Q: What are the target and the starting design, and how do they sit together?

A: The target is a PIG-L family deacetylase from Acidobacteriota: MASIPNMETRILTVFAHPDDAEALAGGTLVTMVSKGAKVYLCIVTDGDKGTHDDSDPKERVIARRREEQTRAAAMLGAEVIWLGYEDGMVQPTLELRKDLVRVIRQVRPHIVLTHDPTVWFRHGAYINHPDHRAVGQAAVEALYPAVKKAGIFPELAAAGFAPHVPEELWLAGTDEPNRFFDIAPVFEQKMALLACHASQFPLEKAQVVFCRLAEEAGRPQGLEAAESFRVIRLGPRTVDLLAAQFSSPGEPEE

The binder starts as this nanobody: QVQLQESGGGLVQAGGSLRLSCAASGSNFNDYAFDWDRQAPGKQRELVATISRDGRARYADSVKGRFTISRDNAKNTVYLQMNSLKPEDTAVYYCNAIRLTGDYDYTDYWGQGTQVTVSS

The predicted pose of the binder on its target:
């Protein structure tokens, strides 16, 4: 009998704004879901500054962005976790770190995807969004040593959020990618996810931009369209979602 | 900061060829990816071909195998070689320079367009 990946394989994304997960990892997430993964989308802000119309009330922007994210999450069968921080104003505080420790312990993910906090400048051309750096920093700091050590936020362990160690950390938007995923087979599904965020991505130009981003990500590996990450191992590996189709991992287990 | 001038359009019989040029002026030509888009009367503008900063080309299915996009960074010029032209290729062709300016955001610049007319 062929062994399939654990049906409870859990992927937690931790990103700053609505649409970040779909933009940075939409093709990869579609692929992982098709192989039995369960996705949880932790979104640190409500995206409340994401409007071109200064007269647009904040509450209306929030409602619209949440509805858009809910539609995208439904396509992935994903649960959404909102932390409610203010768009544009995120700092990597102990408060945010504690919230992320709680979420990681509650979800008990095998894989955590977040922003690469070491990137100040993208493509040599523009400043990386400060919320991306702040969220990525807080998530990395939550993963070591806090999430594995009950004593750092002892009220969380006392409340039943037991320590946890994910297997891998994946950093998106990185200058140092070491893992590449072919998304050409699922590119239209990625575009459908992005189309849920209609207030952020005019359809015509979104296709051009995301096609270019996918081509550039694929270039180092000769792939037509890719998403890429810097992957860091955090604990013993018990799941290999992508190897289930492409290789036998062999023995021994790590 | 990039200004684009297309040239090379005209009238051609079906089966013929044309070469469009897009001359760019301004700074940092090498930082831009470039598109050729086209718009036929009564239709929406559509992407025809794109070329990345390092010269990787992609094509719309309707022109693949017939059109070739290229760039000459020394001359700050992008080309579209159009072979085996069909009446369906009749359109105004626009050059577009694109640079990413944020996560999922960009600045673009457009030329004025050049008319290509393919008679049957």
């Amino acid at each position: 009998m062929a062994s399939i990946p654990n049906m409870e394989t859990r992927i937690l994304t931790v990103f700053a704004h609505p649409d970040d997960a779909e933009a940075l990892a939409g093709g990869t997430l579609v692929t992982m879901v098709s192989k039995g993964a369960k996705v949880y989308l932790c979104i640190v802000t409500d995206g409340d500054k994401g409007t071109h119309d200064d007269s647009d009330p904040k509450e209306r922007v929030i409602a619209r962005r949440r509805e858009e994210q809910t539609r995208a999450a439904a396509m992935l069968g994903a649960e959404v976790i909102w932390l409610g921080y203010e768009d544009g104003m995120v700092q990597p505080t102990l408060e945010l770190r504690k919230d992320l420790v709680r979420v990681i312990r509650q979800v008990r993910p095998h894989i955590v995807l977040t922003h690469d906090p070491t990137v100040w400048f993208r493509h040599g051309a523009y400043i990386n969004h400060p919320d991306h750096r702040a969220v990525g920093q807080a998530a990395v700091e939550a993963l070591y040593p806090a999430v594995k050590k009950a004593g750092i936020f002892p009220e969380l362990a006392a409340a039943g959020f037991a320590p946890h160690v994910p297997e891998e950390l994946w950093l998106a938007g990185t200058d140092e990618p070491n893992r590449f995923f072919d998304i050409a087979p699922v590119f239209e599904q990625k575009m459908a996810l992005l189309a849920c965020h209609a207030s952020q991505f005019p359809l015509e130009k979104a296709q051009v931009v995301f096609c270019r981003l996918a081509e550039e990500a694929g270039r180092p590996q000769g792939l037509e369209a890719a998403e890429s990450f810097r992957v860091i191992r955090l604990g013993p590996r018990t799941v290999d979602l992508l190897a289930a189709q492409f290789s036998s991992p062999g023995e021994p287990e790590e | 900061q990039v200004q684009l001038q297309e040239s090379g359009g005209g009238l051609v019989q079906a089966g013929g060829s044309l070469r469009l040029s897009c001359a760019a002026s301004g700074s940092n030509f090498n930082d831009y990816a470039f598109d050729w888009d086209r718009q036929a009367p009564g239709k929406q503008r559509e992407l025809v071909a794109t070329i990345s900063r390092d010269g990787r080309a992609r094509y719309a299915d309707s022109v693949k195998g017939r059109f070739t996009i290229s760039r000459d960074n020394a001359k700050n010029t992008v080309y579209l070689q159009m072979n085996s032209l069909k009446p369906e290729d009749t359109a105004v062709y626009y050059c577009n320079a694109i640079r990413l300016t944020g996560d999922y955001d960009y600045t673009d610049y457009w030329g004025q367009g050049t008319q290509v007319t393919v008679s049957s």

Residues are numbered sequentially along each chain, not by an antibody scheme. All structures and binding effects here are predictions, not experimental findings.

The binder's CDR1 and CDR2 lie against a target helix, forming salt bridges with its R212, E215, E216 and R219. CDR3 reaches the target's loop around Y126 and tucks Y104 among the target's D20, A23, L24, F201 and F210.

Q: What does T101I do in CDR3?

A: Predicted affinity is about the same. Either side chain only grazes the target's Y126, although the binder's L100 now packs against that ring. The starting design remains the current lead.

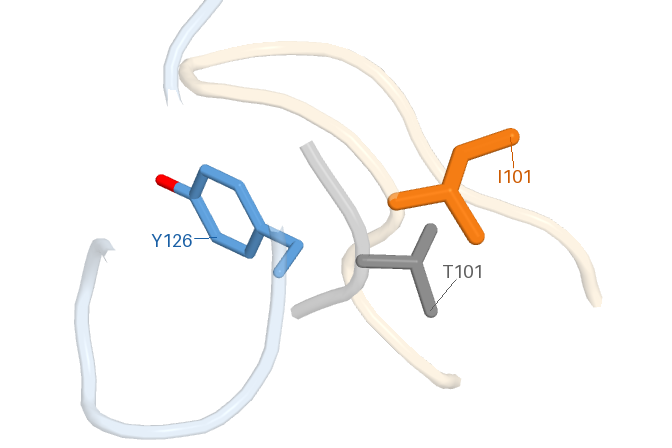
T101I beside the target's Y126, with the old side chain gray, the new one orange and target residues blue. Here and below, any dashes link polar atoms that lie close in one sampled model; the text follows the consensus of the predictions, so the two can differ.

Q: What about A33F in CDR1 together with D103N in CDR3?

A: The pair far outperforms the start in silico and becomes the current lead. A33 touches the target's R212, while the larger F33 covers both R212 and E216. N103 holds no steady contact, giving up the aspartate's salt bridge to target R122 and hydrogen bonds to Y126 and H132. Elsewhere, the binder's D105 pairs with target K205. The ring's wider packing may help, but this step cannot separate the two mutations.

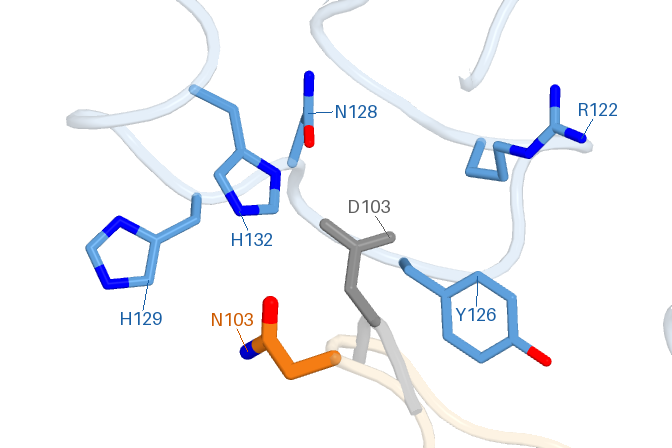
D103N with the target's R122, Y126, N128, H129 and H132.

Q: And T50S in CDR2 with Y106F in CDR3?

A: Predicted affinity falls sharply, so neither is kept. Position 50 only brushes the target's R212 either way. Y106 packs against target K205, V208 and V209, whereas F106 loses V208. The binder shifts, and its I98, L100 and T101 each lose a contact.

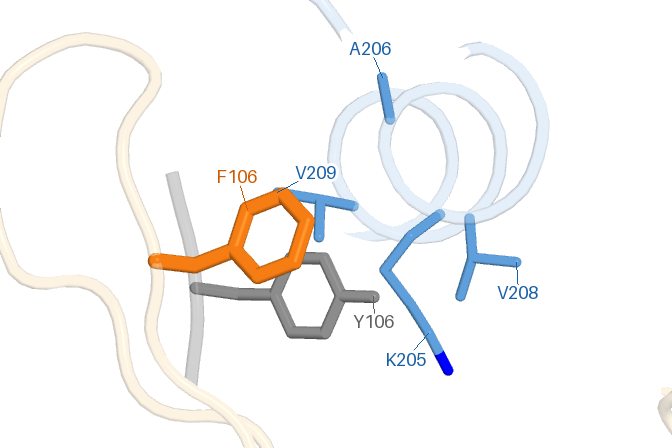
Y106F with the target's K205, A206, V208 and V209.

Q: How does R56M in CDR2 fare with D105Q in CDR3?

A: This variant is much less likely to bind, by the model, and is dropped. M56 removes a positive charge near the target's R219 and still packs there, but no longer touches E215. Q105 loses the salt bridge to target K205, and the pose moves. That lost charge pair is a plausible cause, though neither mutation is tested alone.

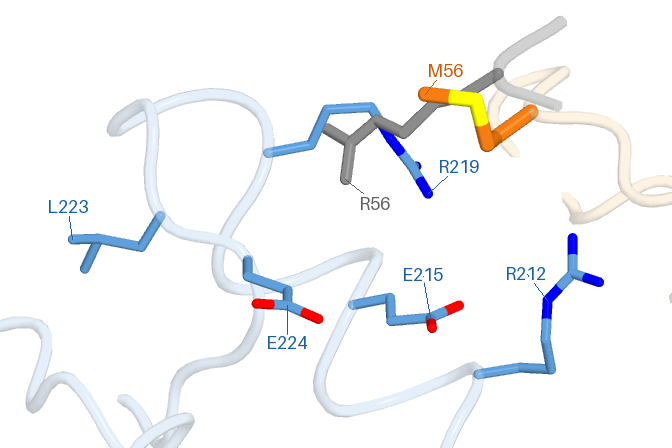
R56M with the target's R212, E215, R219, L223 and E224.

Q: What happens with D54A in CDR2?

A: The mutation is computed to be roughly neutral, and the current lead stands. Alanine keeps the packing against target R219 but loses the salt bridge, while the binder's R56 gains a hydrogen bond to the backbone of target L223. The bridge seems dispensable.

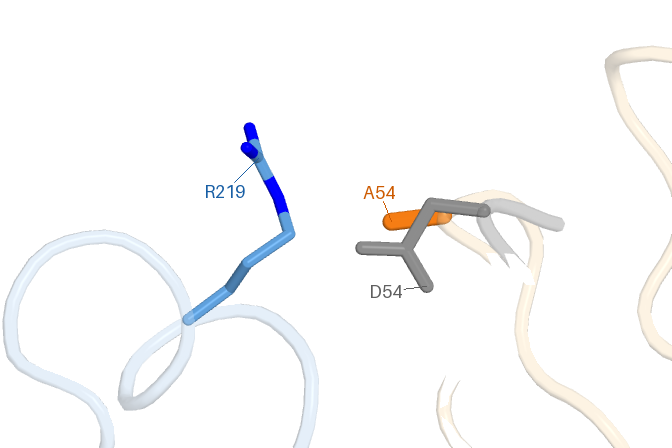
D54A beside the target's R219.

Q: And G102A in CDR3?

A: It is computed to be strongly unfavorable and is discarded. G102 makes only glancing contact with the target's Y126, yet with alanine the model cannot place the binder reliably. Contacts don't explain this; perhaps the loop needs glycine's small size or backbone freedom.

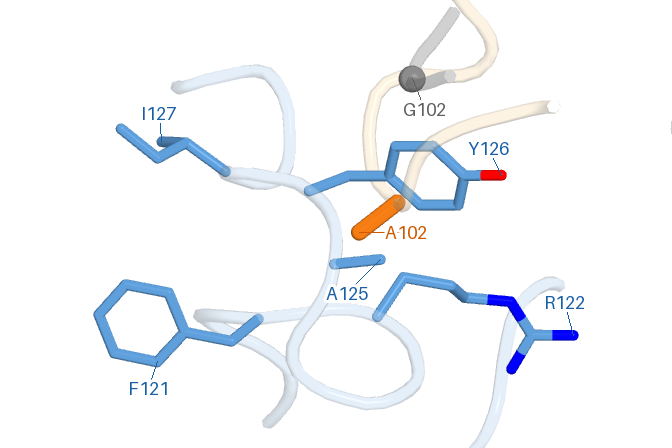
G102A laid onto the earlier design's pose, with the target's F121, R122, A125, Y126 and I127.

Q: What does Y106F do by itself?

A: Predicted affinity is far lower, so tyrosine stays. F106 again retains target K205 and V209 but loses V208. The pose shifts, and the binder's D35 swaps its salt bridge from target R212 to K205. Removing the hydroxyl is enough to do this without T50S, although no hydrogen bond from it is apparent.

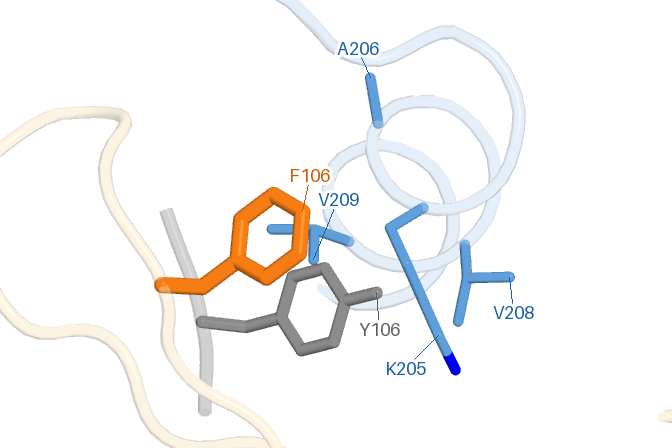
Y106F beside the target's K205, A206, V208 and V209.

Q: What about T101I now that F33 and N103 are present?

A: Predicted affinity rises, making this the current lead. Both side chains pack against the target's Y126, but the neighbors gain hydrogen bonds: the binder's G102 backbone to target H123, and its N103 to target N128 and the H129 backbone. Isoleucine may settle the loop. Since it makes little difference in the starting design, its value depends on context.

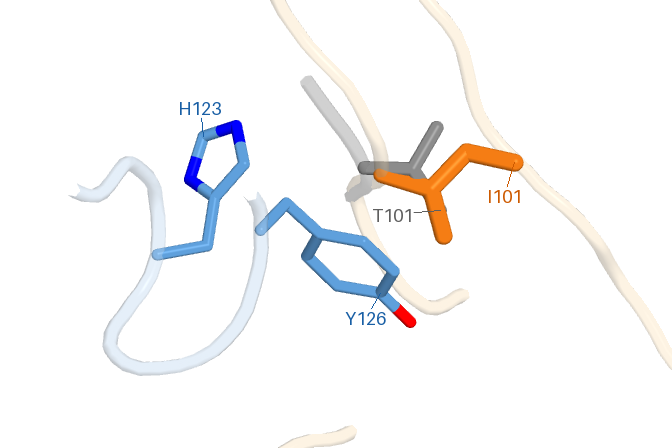
T101I with the target's H123 and Y126.

Q: How does I101L compare?

A: Leucine underperforms in silico and is not adopted. It barely reaches the target's Y126, where isoleucine packs. The binder's L100 and G102 lose target H123, and its N103 loses N128. These side chains are equally large, so isoleucine's shape probably matters.

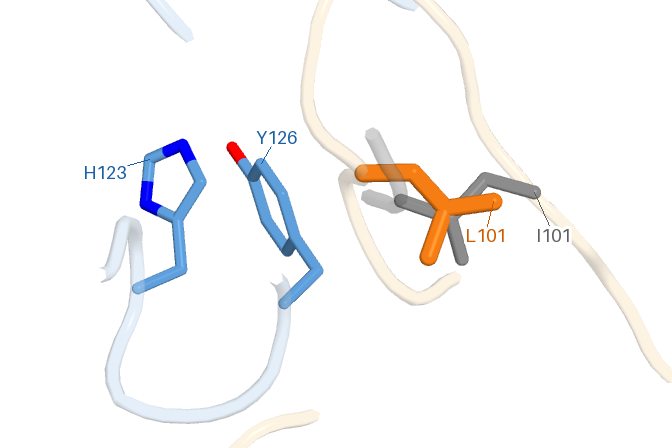
I101L with the target's H123 and Y126.

Q: What does N96R do at the base of CDR3?

A: The design is more likely to bind, by the model, and becomes the current lead. N96 has no lasting contact at this stage, whereas the long, positive arginine reaches the target's E204. The resulting salt bridge probably explains the gain.

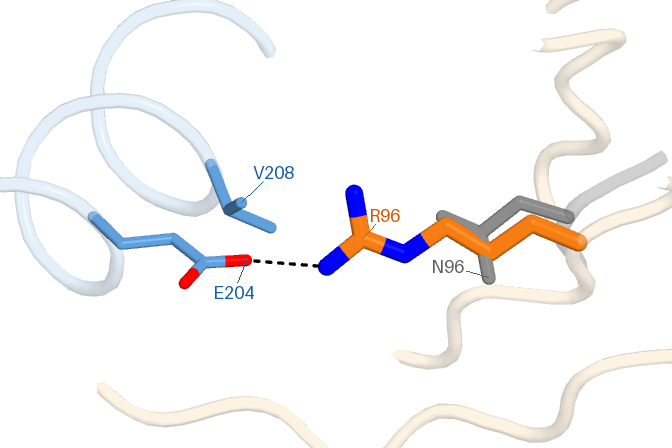
N96R with the target's E204 and V208.

Q: And R96I combined with Y106F?

A: Predicted affinity falls steeply, and both are rejected. I96 cannot form the salt bridge to target E204, and F106 once more loses target V208. The binder's I98 also comes away from V208 and R212. Y106F is costly alone in an earlier design, so isoleucine's share is unclear.

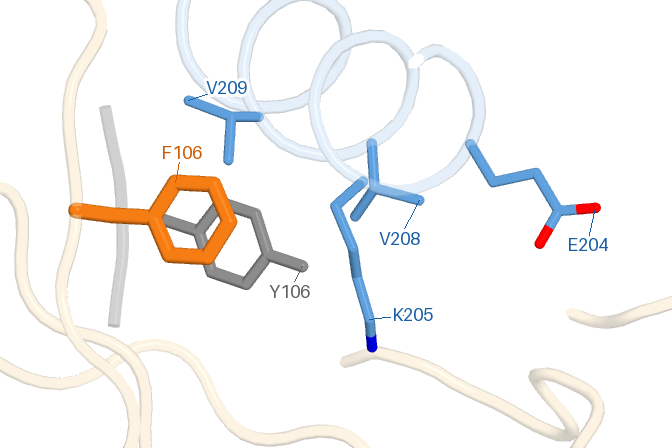
Y106F with the target's E204, K205, V208 and V209.

Q: What comes of Y104K in CDR3?

A: Predicted affinity barely moves, and the current lead keeps tyrosine. Y104 hydrogen-bonds to the target's D20 and packs against A23, L24, F201 and F210. Lysine loses L24 and F210 but forms salt bridges with target D19 and D20. Charge pairing seems to offset the lost packing.

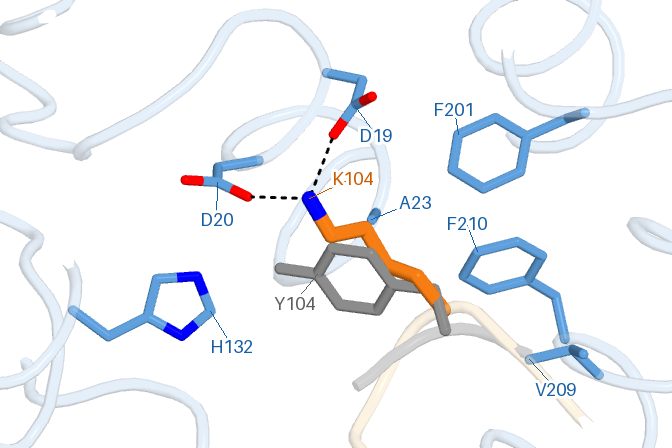
Y104K with the target's D19, D20, A23, H132, F201, V209 and F210.

Q: And N103Y?

A: It is computed to be unfavorable, so asparagine remains. Tyrosine touches more of the target, including L24, R122, Y126, H132 and G173, but gives up the hydrogen bonds to N128 and H129. The binder's R99 also loses target Y126, and its L100 loses H123. The bulky ring may disturb the loop's fit.

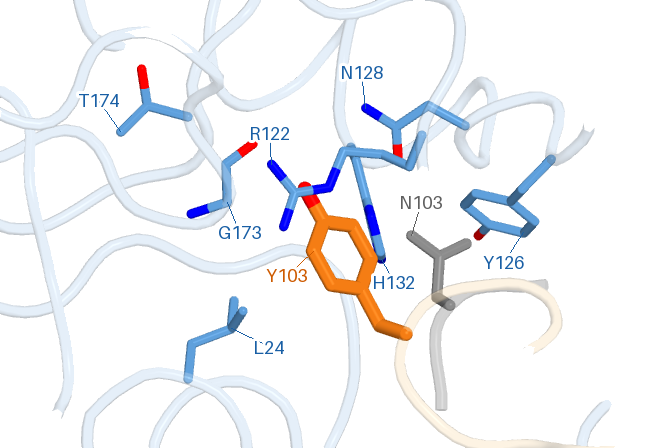
N103Y with the target's L24, R122, Y126, N128, H132, G173 and T174.

Q: How does F33Q fare?

A: It underperforms by a wide margin in silico and is set aside. Glutamine packs against and hydrogen-bonds to the target's R212, but loses the ring's contact with E216. The binder's R99 and L100 lose contacts too. A broad aromatic face appears to suit this helix better than a flexible polar side chain.

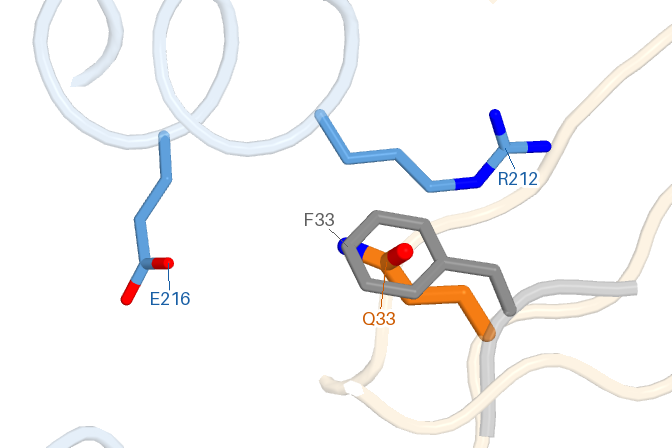
F33Q with the target's R212 and E216.

Q: What about R56L with Y106D?

A: The pair is far less likely to bind, by the model, and is not carried forward. R56 lies against the target's R219, and Y106 against K205, V208 and V209. The variant has no dependable pose, so its contacts are unknown. Replacing a ring beside two valines with a short acid is a plausible problem, but R56L may contribute.

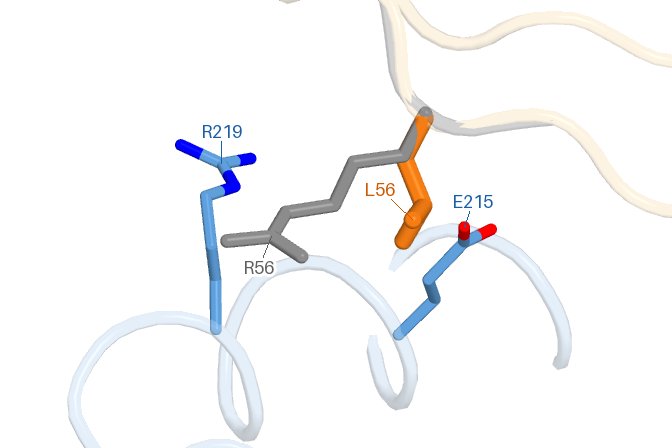
R56L laid onto the earlier design's pose, with the target's E215 and R219.

Q: Which design is best overall?

A: The one carrying A33F, N96R, T101I and D103N, whose predicted affinity is far higher than the start's and whose interface is confidently modelled: QVQLQESGGGLVQAGGSLRLSCAASGSNFNDYFFDWDRQAPGKQRELVATISRDGRARYADSVKGRFTISRDNAKNTVYLQMNSLKPEDTAVYYCRAIRLIGNYDYTDYWGQGTQVTVSS

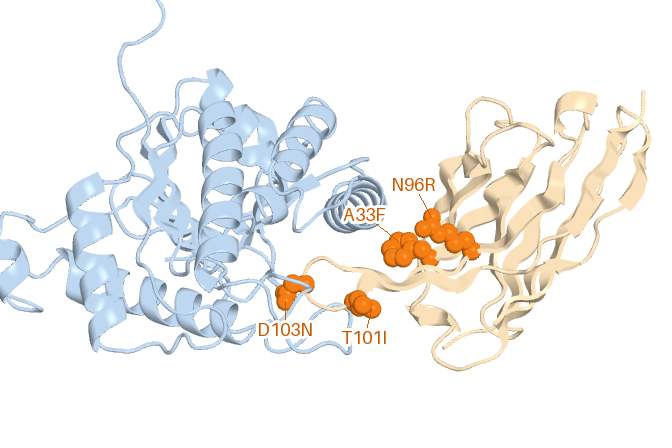
The whole final complex, with the target pale blue, the binder pale orange and side chains that differ from the start as orange spheres.

Q: What does this target want from a binder?

A: Along the target's helix, the predictions favor an aromatic F33 over R212 and E216, a positive R96 reaching E204, and tyrosine at 106 against K205, V208 and V209. The binder's D35, R53 and D105 pair with target R212, E216 and K205, respectively, though none is tested alone.

At the target's loop, they favor I101 against Y126, glycine at 102, and a compact, polar N103 bonding to N128 and H129. Binder position 104 accepts tyrosine or lysine near target D20, and position 54 can spare its charge.

The predictions argue against glutamine at 33, leucine at 101, alanine at 102, tyrosine at 103 and phenylalanine at 106. Both variants that replace R56 also fare badly, but each carries a second mutation, so its role remains open.